The site on this target, a DUF4230 domain-containing protein from Clostridium, poses a mixed chemical problem. Leucines and phenylalanines form a greasy surface, while the strands and loops beside it expose polar backbone groups and charged side chains. A binder has to cover the first without leaving the second short of hydrogen-bond partners.

Target sequence: MFQQLVNINELVTVKYDYSNIISVKDNLKFNDIDIPFTEKSFVLKYDGYIKAGVSLKESKLKINGDRATLSIPNSKILDNVVIEDTVSILNEKNPLFNPLKSNEIFNEICKSKNEKVNEIIDKGFLDEVNISTEKFLKDFFKNLGYDVSIKFY

Starting binder, a 68-residue minibinder: NNPPLTPKEKAEGYAEVKVLAKLQAYQAPKLLDAVEDYMEEVGVYGPEDITREHIERLYEIMDEYMNQ

The two are predicted to dock like this:
């Protein structure tokens, strides 16, 4: 199961779709030492998506005339989903004594999706989410007649 | 006893509650209904009707729905 529980009270402002390919090699072990000639290898391909946005729970709003100031928490990752029917196993090479197990596939995909989230955060993804969230909020307030200043904390 | 709100304070407080409730309803869909039901119950139909006690109670209602 690659689904994650989604909080119904969070505002999603960005969905990041991706495809990923991972290569795995692993051996049977005895006393934490690899057993020779038991290496298996396989390639996994899968699609996933990451949803990000903000919680408005801690939002604070001040209005003075036609100007508004909104304080909200910084954007965060809200959902990280592997699309299960896109998972493919490629180039599987298993020795007789080390067959591929379903839980190994699940564990490698979970590790891979978590690494993907960290990768995009390191590349500034959450700053991009703040920009998208600010754009949405400025349009929301403009439609209500306010010039809003957004402060993330 | 706090002094009564000025007309400017009533206008700003009413707008802050209404706008924040509309925004937070994205996360708590029933919140807007709860705010509107309270306002109707206590007779708040516009800025001129709102008091400090109404504003305080409205923020409490919003906090209750946001913590579900």
């Amino acid at each position: 199961m690659f689904q994650q529980l989604v909080n119904i009270n969070e505002l999603v402002t960005v969905k990041y779709d991706y495809s990923n390919i991972i290569s795995v090699k692993d051996n049977l072990k005895f006393n934490d030492i690899d057993i020779p000639f038991t290496e298996k290898s396989f390639v996994l391909k899968y699609d996933g998506y990451i949803k990000a946005g903000v919680s408005l729970k801690e939002s604070k709003l001040k209005i003075n005339g036609d100007r508004a100031t909104l304080s909200i928490p910084n954007s965060k990752i809200l959902d990280n989903v592997v699309i299960e029917d896109t998972v493919s196993i490629l180039n599987e090479k298993n020795p007789l004594f080390n067959p591929l197990k379903s839980n190994e596939i699940f564990n490698e995909i979970c590790k891979s999706k978590n690494e993907k989230v960290n990768e995009i955060i390191d590349k500034g993804f959450l700053d991009e989410v703040n920009i998208s969230t600010e754009k949405f909020l400025k349009d929301f307030f403009k439609n209500l007649g306010y010039d809003v200043s957004i402060k993330f904390y | 006893n706090n002094p009564p709100l000025t007309p400017k304070e009533k206008a700003e407080g009413y707008a802050e509650v209404k706008v924040l409730a509309k925004l937070q309803a994205y996360q708590a869909p029933k919140l807007l209904d709860a705010v509107e039901d309270y306002m109707e119950e206590v007779g708040v139909y516009g800025p001129e009707d709102i008091t400090r006690e109404h504003i305080e109670r409205l923020y409490e209602i919003m906090d209750e729905y946001m913590n579900q």

The binder lays its first helix along the site and adds contacts from the end of its third. All structures and binding outcomes here come from computation, and none has been measured. Each mutant is made from the best design so far and compared with it.

## Mutant 1: position 68

The first swap is Q to N at position 68, the binder's last residue, which has no steady target contact. The mutant is predicted to bind more weakly. N68 only grazes the target's I8, and the contacts do not explain the loss.

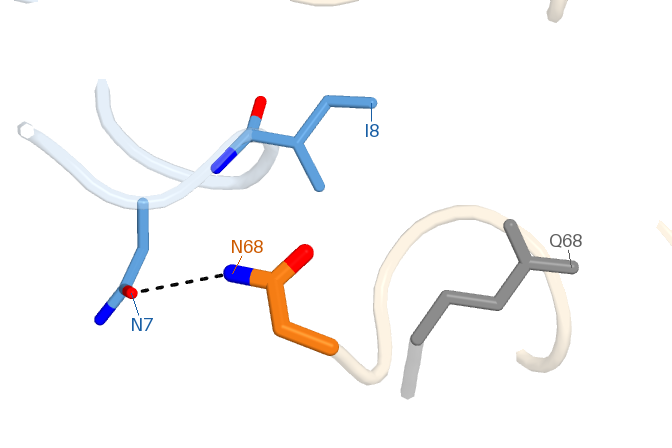
Q to N at position 68 near the target's N7 and I8, with the old side chain gray, the new one orange and target residues blue. The close-ups each come from a single predicted structure, whose polar contacts are dashed; the text goes by what most predictions agree on, which may be fewer bonds.

## Mutant 2: position 66

The binder's M66, in the third helix, rests against the target's L56 and K57. Swapping M to Q at position 66 makes predicted binding much weaker, and the model cannot place the binder with confidence. Glutamine is similar in length, but its polar amide is probably a poor neighbor for leucine.

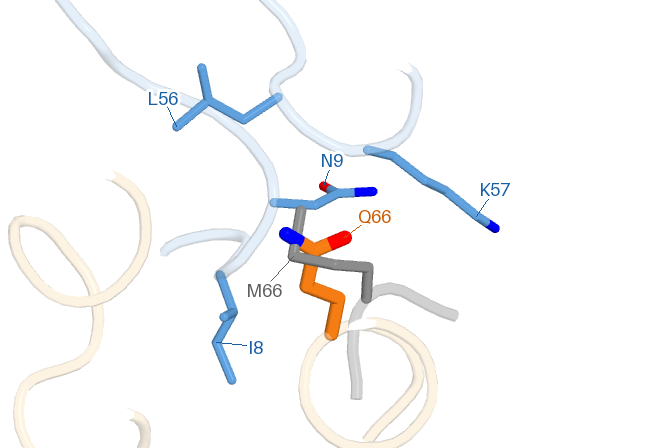
M to Q at position 66, with the target's I8, N9, L56 and K57.

## Mutant 3: position 22

Next comes K to M at position 22, where the first-helix lysine brushes the target's F140 and L144. Weaker binding is predicted. M22 settles against L144, but the binder's M66 loses contact with the target's K57. A local hydrophobic gain may come at a cost elsewhere.

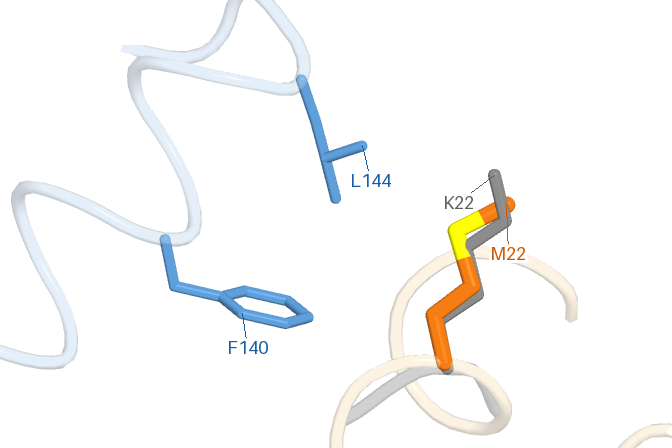
K to M at position 22, with the target's F140 and L144.

## Mutant 4: position 27

The binder's Q27 hydrogen-bonds to the backbone of the target's N9 and L56 and lies against both and E10. With Q to E at position 27, the mutant is predicted to bind far more weakly, and no reliable pose emerges. Glutamate keeps the shape but cannot donate hydrogen bonds, and it would bring a negative charge close to E10. Either could explain the loss.

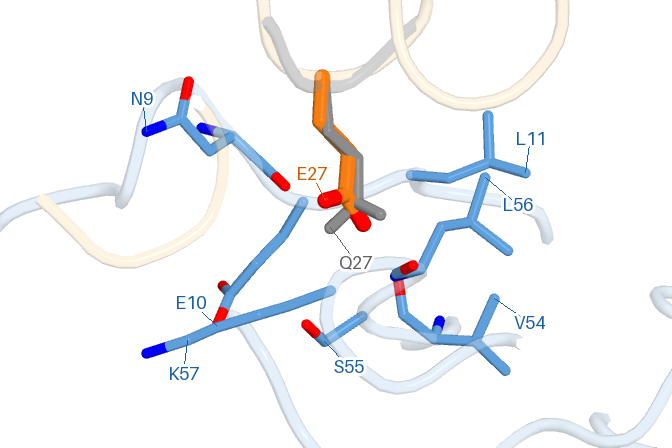
Q to E at position 27, overlaid on the earlier pose, with the target's N9, E10 and L56.

## Mutant 5: position 16

This mutant swaps E to R at position 16. The glutamate lies against the target's K62 and I63 and hydrogen-bonds to the I63 backbone. Predicted binding weakens sharply, leaving the binder's placement uncertain. Arginine probably cannot replace glutamate as a hydrogen-bond acceptor, and its charge may clash with K62.

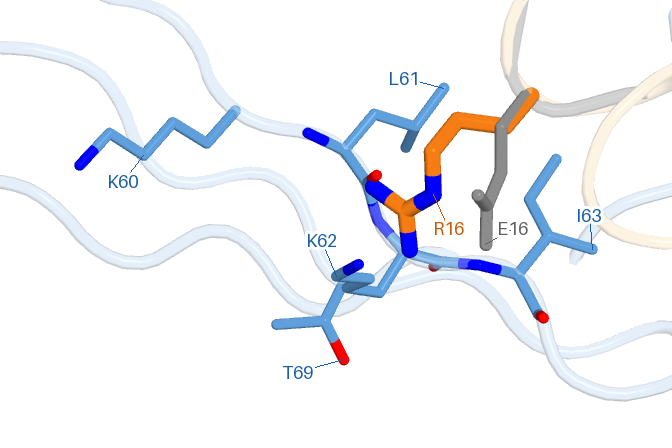
E to R at position 16, overlaid on the earlier pose, with the target's L61, K62 and I63.

## Mutant 6: position 27

Here the swap is Q to H at position 27, replacing the amide that bonds to the target's N9 and L56 backbone. The mutant is predicted to bind more weakly. H27 makes only glancing contact with the target's I8, E10 and V12. A rigid ring seems unable to reproduce glutamine's reach and bonding geometry.

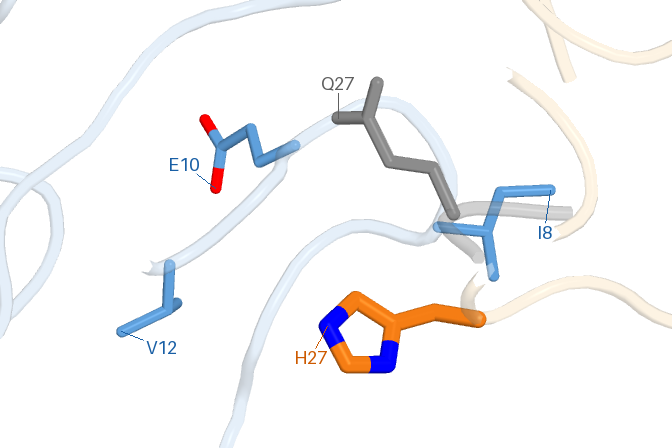
Q to H at position 27, with the old binder overlaid on the new pose beside the target's I8, E10 and V12.

## Mutant 7: position 12

Early in the first helix, the binder's E12 leans on the target's I63. After a swap of E to R at position 12, the mutant is predicted to bind more tightly and becomes the best design so far. R12 keeps that contact and adds a hydrogen bond to the I63 backbone. Its long side chain can donate to a backbone carbonyl, which glutamate cannot, and this may account for the gain.

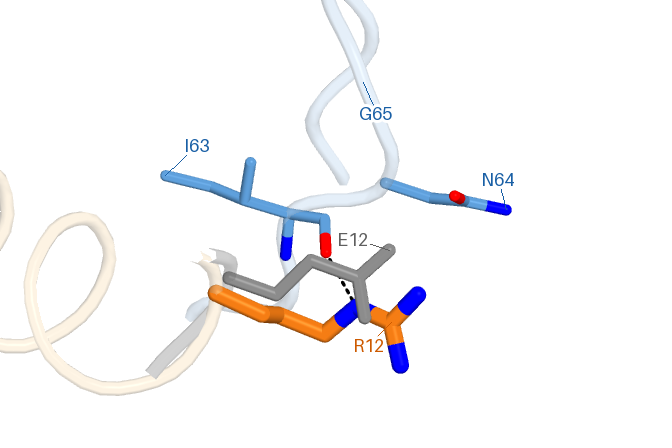
E to R at position 12, with the target's I63, N64 and G65.

## Mutant 8: position 16

Swapping E to L at position 16 replaces the residue that touches the target's K62 and bonds to the I63 backbone. Much weaker binding is predicted, with no dependable pose. Leucine carries no positive charge, so the shared problem with arginine is likely the missing acceptor.

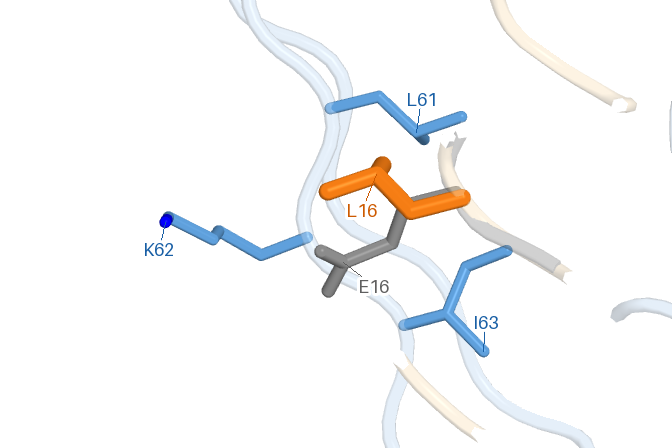
E to L at position 16, overlaid on the earlier pose, with the target's L61, K62 and I63.

## Mutant 9: positions 16 and 66

Two swaps come together: E to D at position 16, beside the target's K62 and I63, and M to I at position 66, beside its L56 and K57. The pair is predicted to bind far more weakly, and the pose is unresolved. Aspartate may be too short to reach the backbone, and branched isoleucine may fit less well than flexible methionine. Their effects cannot be separated.

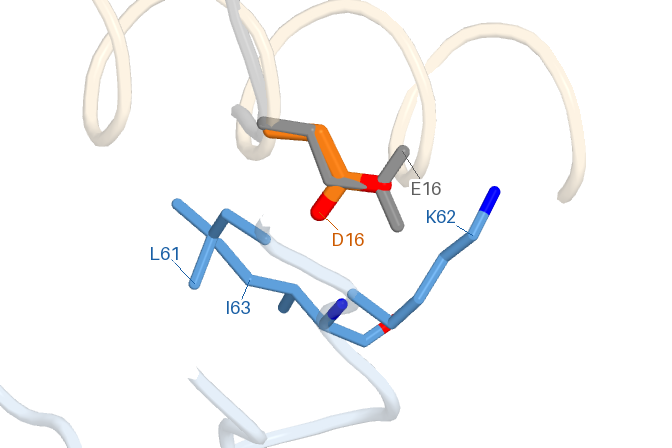
E to D at position 16, overlaid on the earlier pose, with the target's L61, K62 and I63.

## Mutant 10: positions 16 and 68

This mutant combines E to W at position 16, the partner of the target's I63 backbone, with Q to I at position 68, which now skims the target's I8. Predicted binding falls steeply, without a trustworthy pose. Bulky tryptophan also lacks glutamate's acceptor, a plausible cause, though the second swap may contribute.

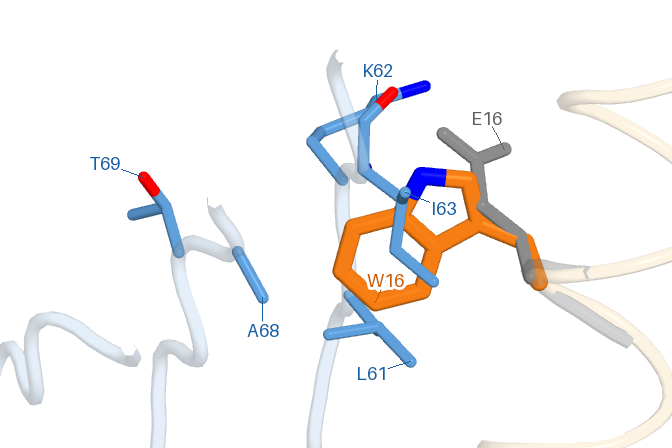
E to W at position 16, overlaid on the earlier pose, with the target's K62, I63, A68 and T69.

## Mutant 11: positions 12 and 20

The swaps are R to I at position 12, which bonds to and rests on the target's I63, and L to N at position 20, which covers the target's L61. The mutant is predicted to bind much more weakly. I12 hardly reaches I63, N20 sets a polar amide against L61, and the binder's Q24 loses its bond to the target's L56 backbone. Any of these could matter.

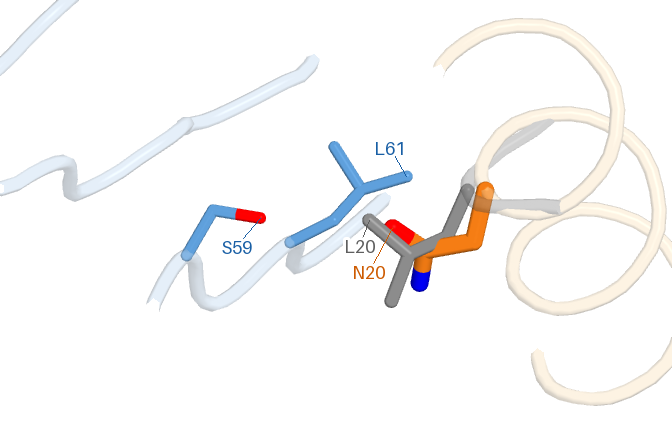
L to N at position 20, with the target's S59 and L61.

## Mutant 12: positions 24 and 26

The binder's Q24 hydrogen-bonds to the target's S59 and L56 backbone, and its Y26 lies on the target's F136 and F140. With Q to K at position 24 and Y to L at position 26, tighter binding is predicted, making this the best design so far.

K24 bonds to the target's K57 backbone, while L26 keeps both phenylalanines and also reaches the target's L56. The binder's R12, V19 and L23 lose packing against the target's I63, L144 and L137, respectively. Compact, nonpolar leucine may suit this greasy patch better than tyrosine, but neither swap can be credited alone.

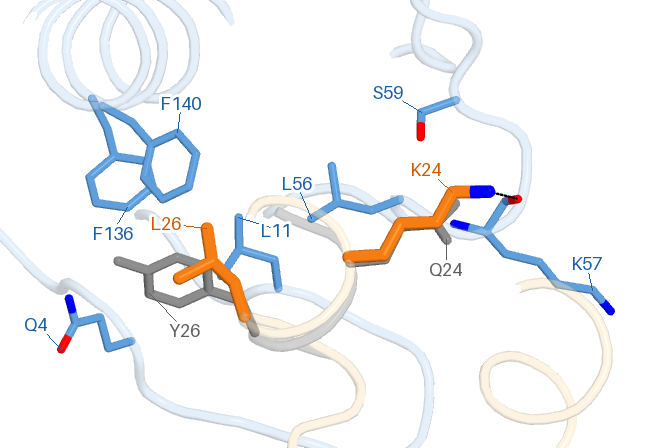
Y to L at position 26 and Q to K at position 24, with the target's L56, K57, S59, F136 and F140.

## Mutant 13: positions 28 and 53

Next are A to V at position 28, in a loop, and E to A at position 53, in the third helix. Neither old residue steadily touches the target. Predicted binding stays about the same, so neither swap is kept. The new residues also make no steady contact, and the binder's Q27 stops packing against the target's S55 at no evident cost.

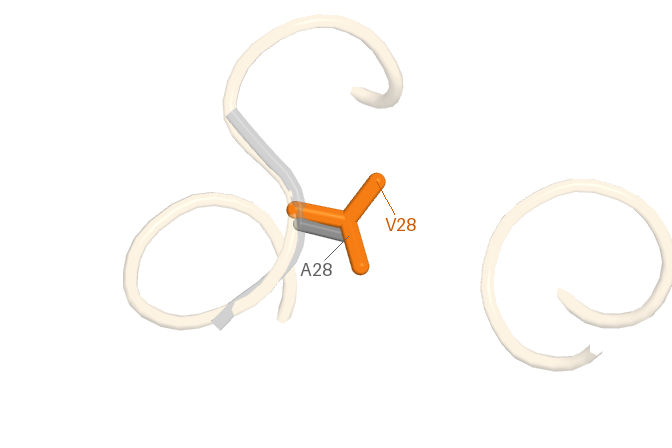
A to V at position 28, with no target residue close enough to draw.

## Mutant 14: position 53

Now E to A at position 53, away from the target, is tried alone. The mutant is predicted to bind about as tightly. A53 remains outside the interface, which likely explains the indifference, although the binder's R12 regains its packing on the target's I63.

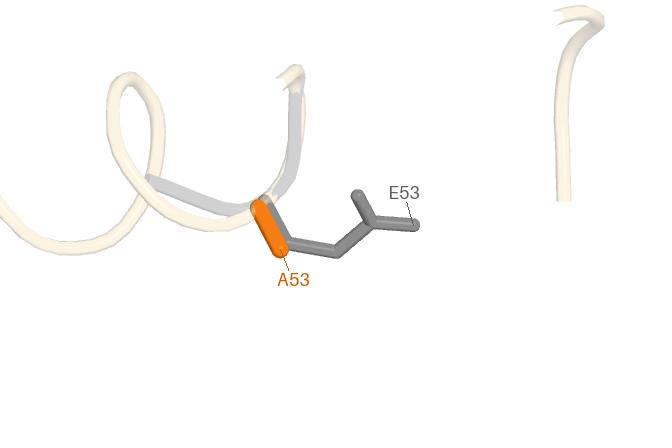
E to A at position 53, with no target residue in range.

## Mutant 15: positions 12 and 24

This mutant pairs R to E at position 12 with K to R at position 24. The old residues bond to the target's backbone at I63 and K57, respectively. Little change in binding is predicted, and the pair is not kept. E12 merely grazes the target's I63 and N64, while R24 bonds to the backbone of its L56, K57 and S59 and to the S59 side chain. A gain at position 24 may offset a loss at 12.

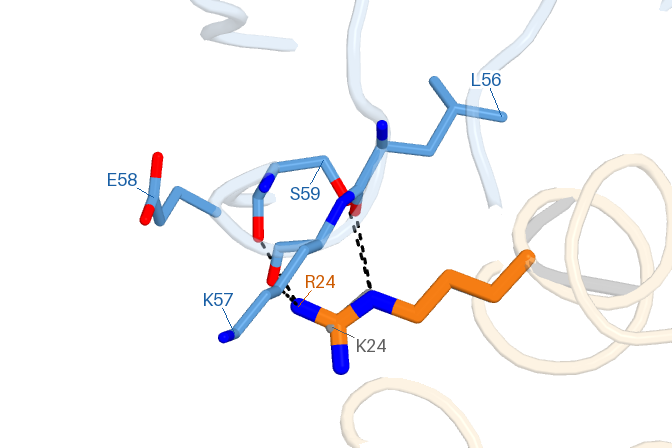
K to R at position 24, with the target's L56, K57, E58 and S59.

## Mutant 16: positions 23 and 27

The binder's L23 nestles among the target's L56, L70, F140 and F141, and its Q27 bonds to the target's N9, S55 and L56. Swapping L to I at position 23 and Q to N at position 27 gives far weaker predicted binding. I23 keeps only the phenylalanines, and N27 bonds only to the target's E10 backbone. The binder's L26 picks up the target's L11, apparently too little to compensate. Both new side chains probably fall short in reach, though their shares of the loss are unknown.

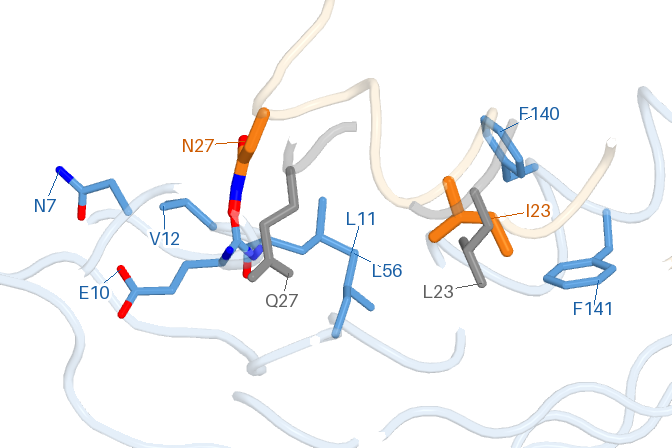
Q to N at position 27 and L to I at position 23, with the target's E10, L56, F140 and F141.

## Mutant 17: position 28

On its own, A to V at position 28 replaces a loop residue with no steady target contact. The mutant is predicted to bind about equally well. V28 finds no lasting partner either, and the binder's Q27 again loses its packing on the target's S55, which seems dispensable.

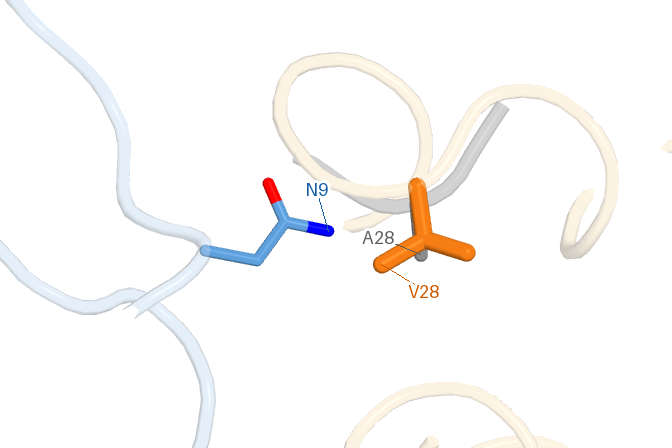
A to V at position 28, with the target's N9.

## Mutant 18: positions 8 and 28

Here K to E at position 8, in the first helix, joins A to V at position 28. Neither old residue has a steady target partner. Predicted binding is essentially unchanged, probably because both positions stay out of the interface. The binder's R12 regains packing on the target's I63, while its Q27 loses packing on S55.

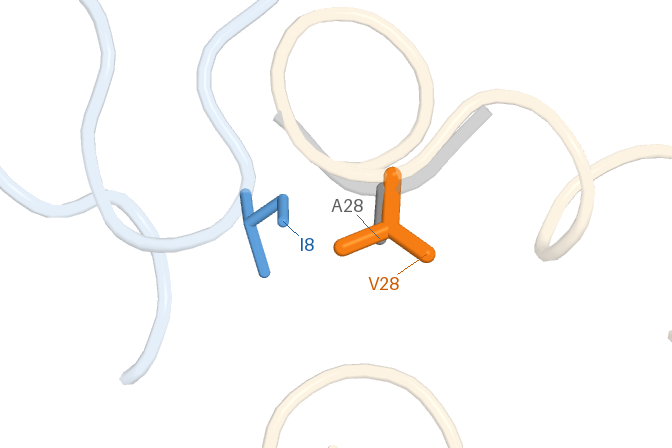
A to V at position 28, with the target's I8.

## What the target wants

The best design overall is mutant 12, carrying E to R at position 12, Q to K at position 24 and Y to L at position 26. It is predicted to bind far more tightly than the start, with a confidently modelled interface.

Final sequence: NNPPLTPKEKARGYAEVKVLAKLKALQAPKLLDAVEDYMEEVGVYGPEDITREHIERLYEIMDEYMNQ

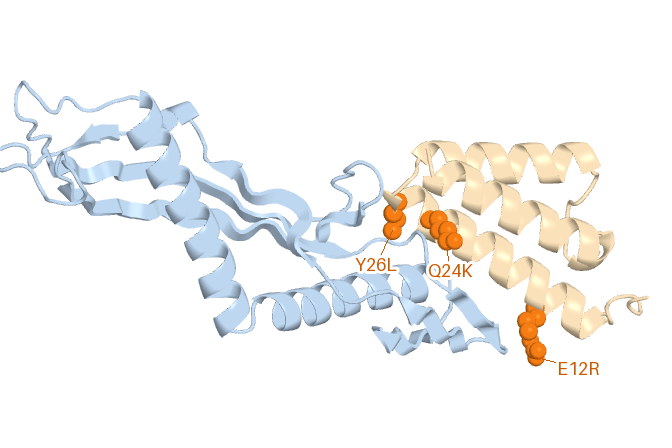
The final complex, with the target pale blue, the binder pale orange and side chains that differ from the start as orange spheres.

The predictions favor a nonpolar center on the binder's first helix. V19, L20, L23 and L26 together cover the target's L56, L61, I63, L70, F136, F140, F141 and Y146. From the third helix, M66 adds flexible, nonpolar contact with the target's L56 and K57, and N67 bonds to K57.

Around that center, they favor long polar side chains that reach the target's backbone. The binder's E16 and Q27 look the most demanding, since every mutant replacing either is predicted to bind more weakly. Arginine is favored at position 12, lysine at 22, and lysine or possibly arginine at 24.

The predictions argue against removing the acceptor at position 16, putting an acid or a ring at 27, or placing a polar amide at 66. Shortening the side chain at 16, 27 or 68 also looks risky, as do asparagine at 20 and isoleucine at 23, though most of that evidence comes from paired swaps. The swaps tried at positions 8, 28 and 53 offer no predicted gain.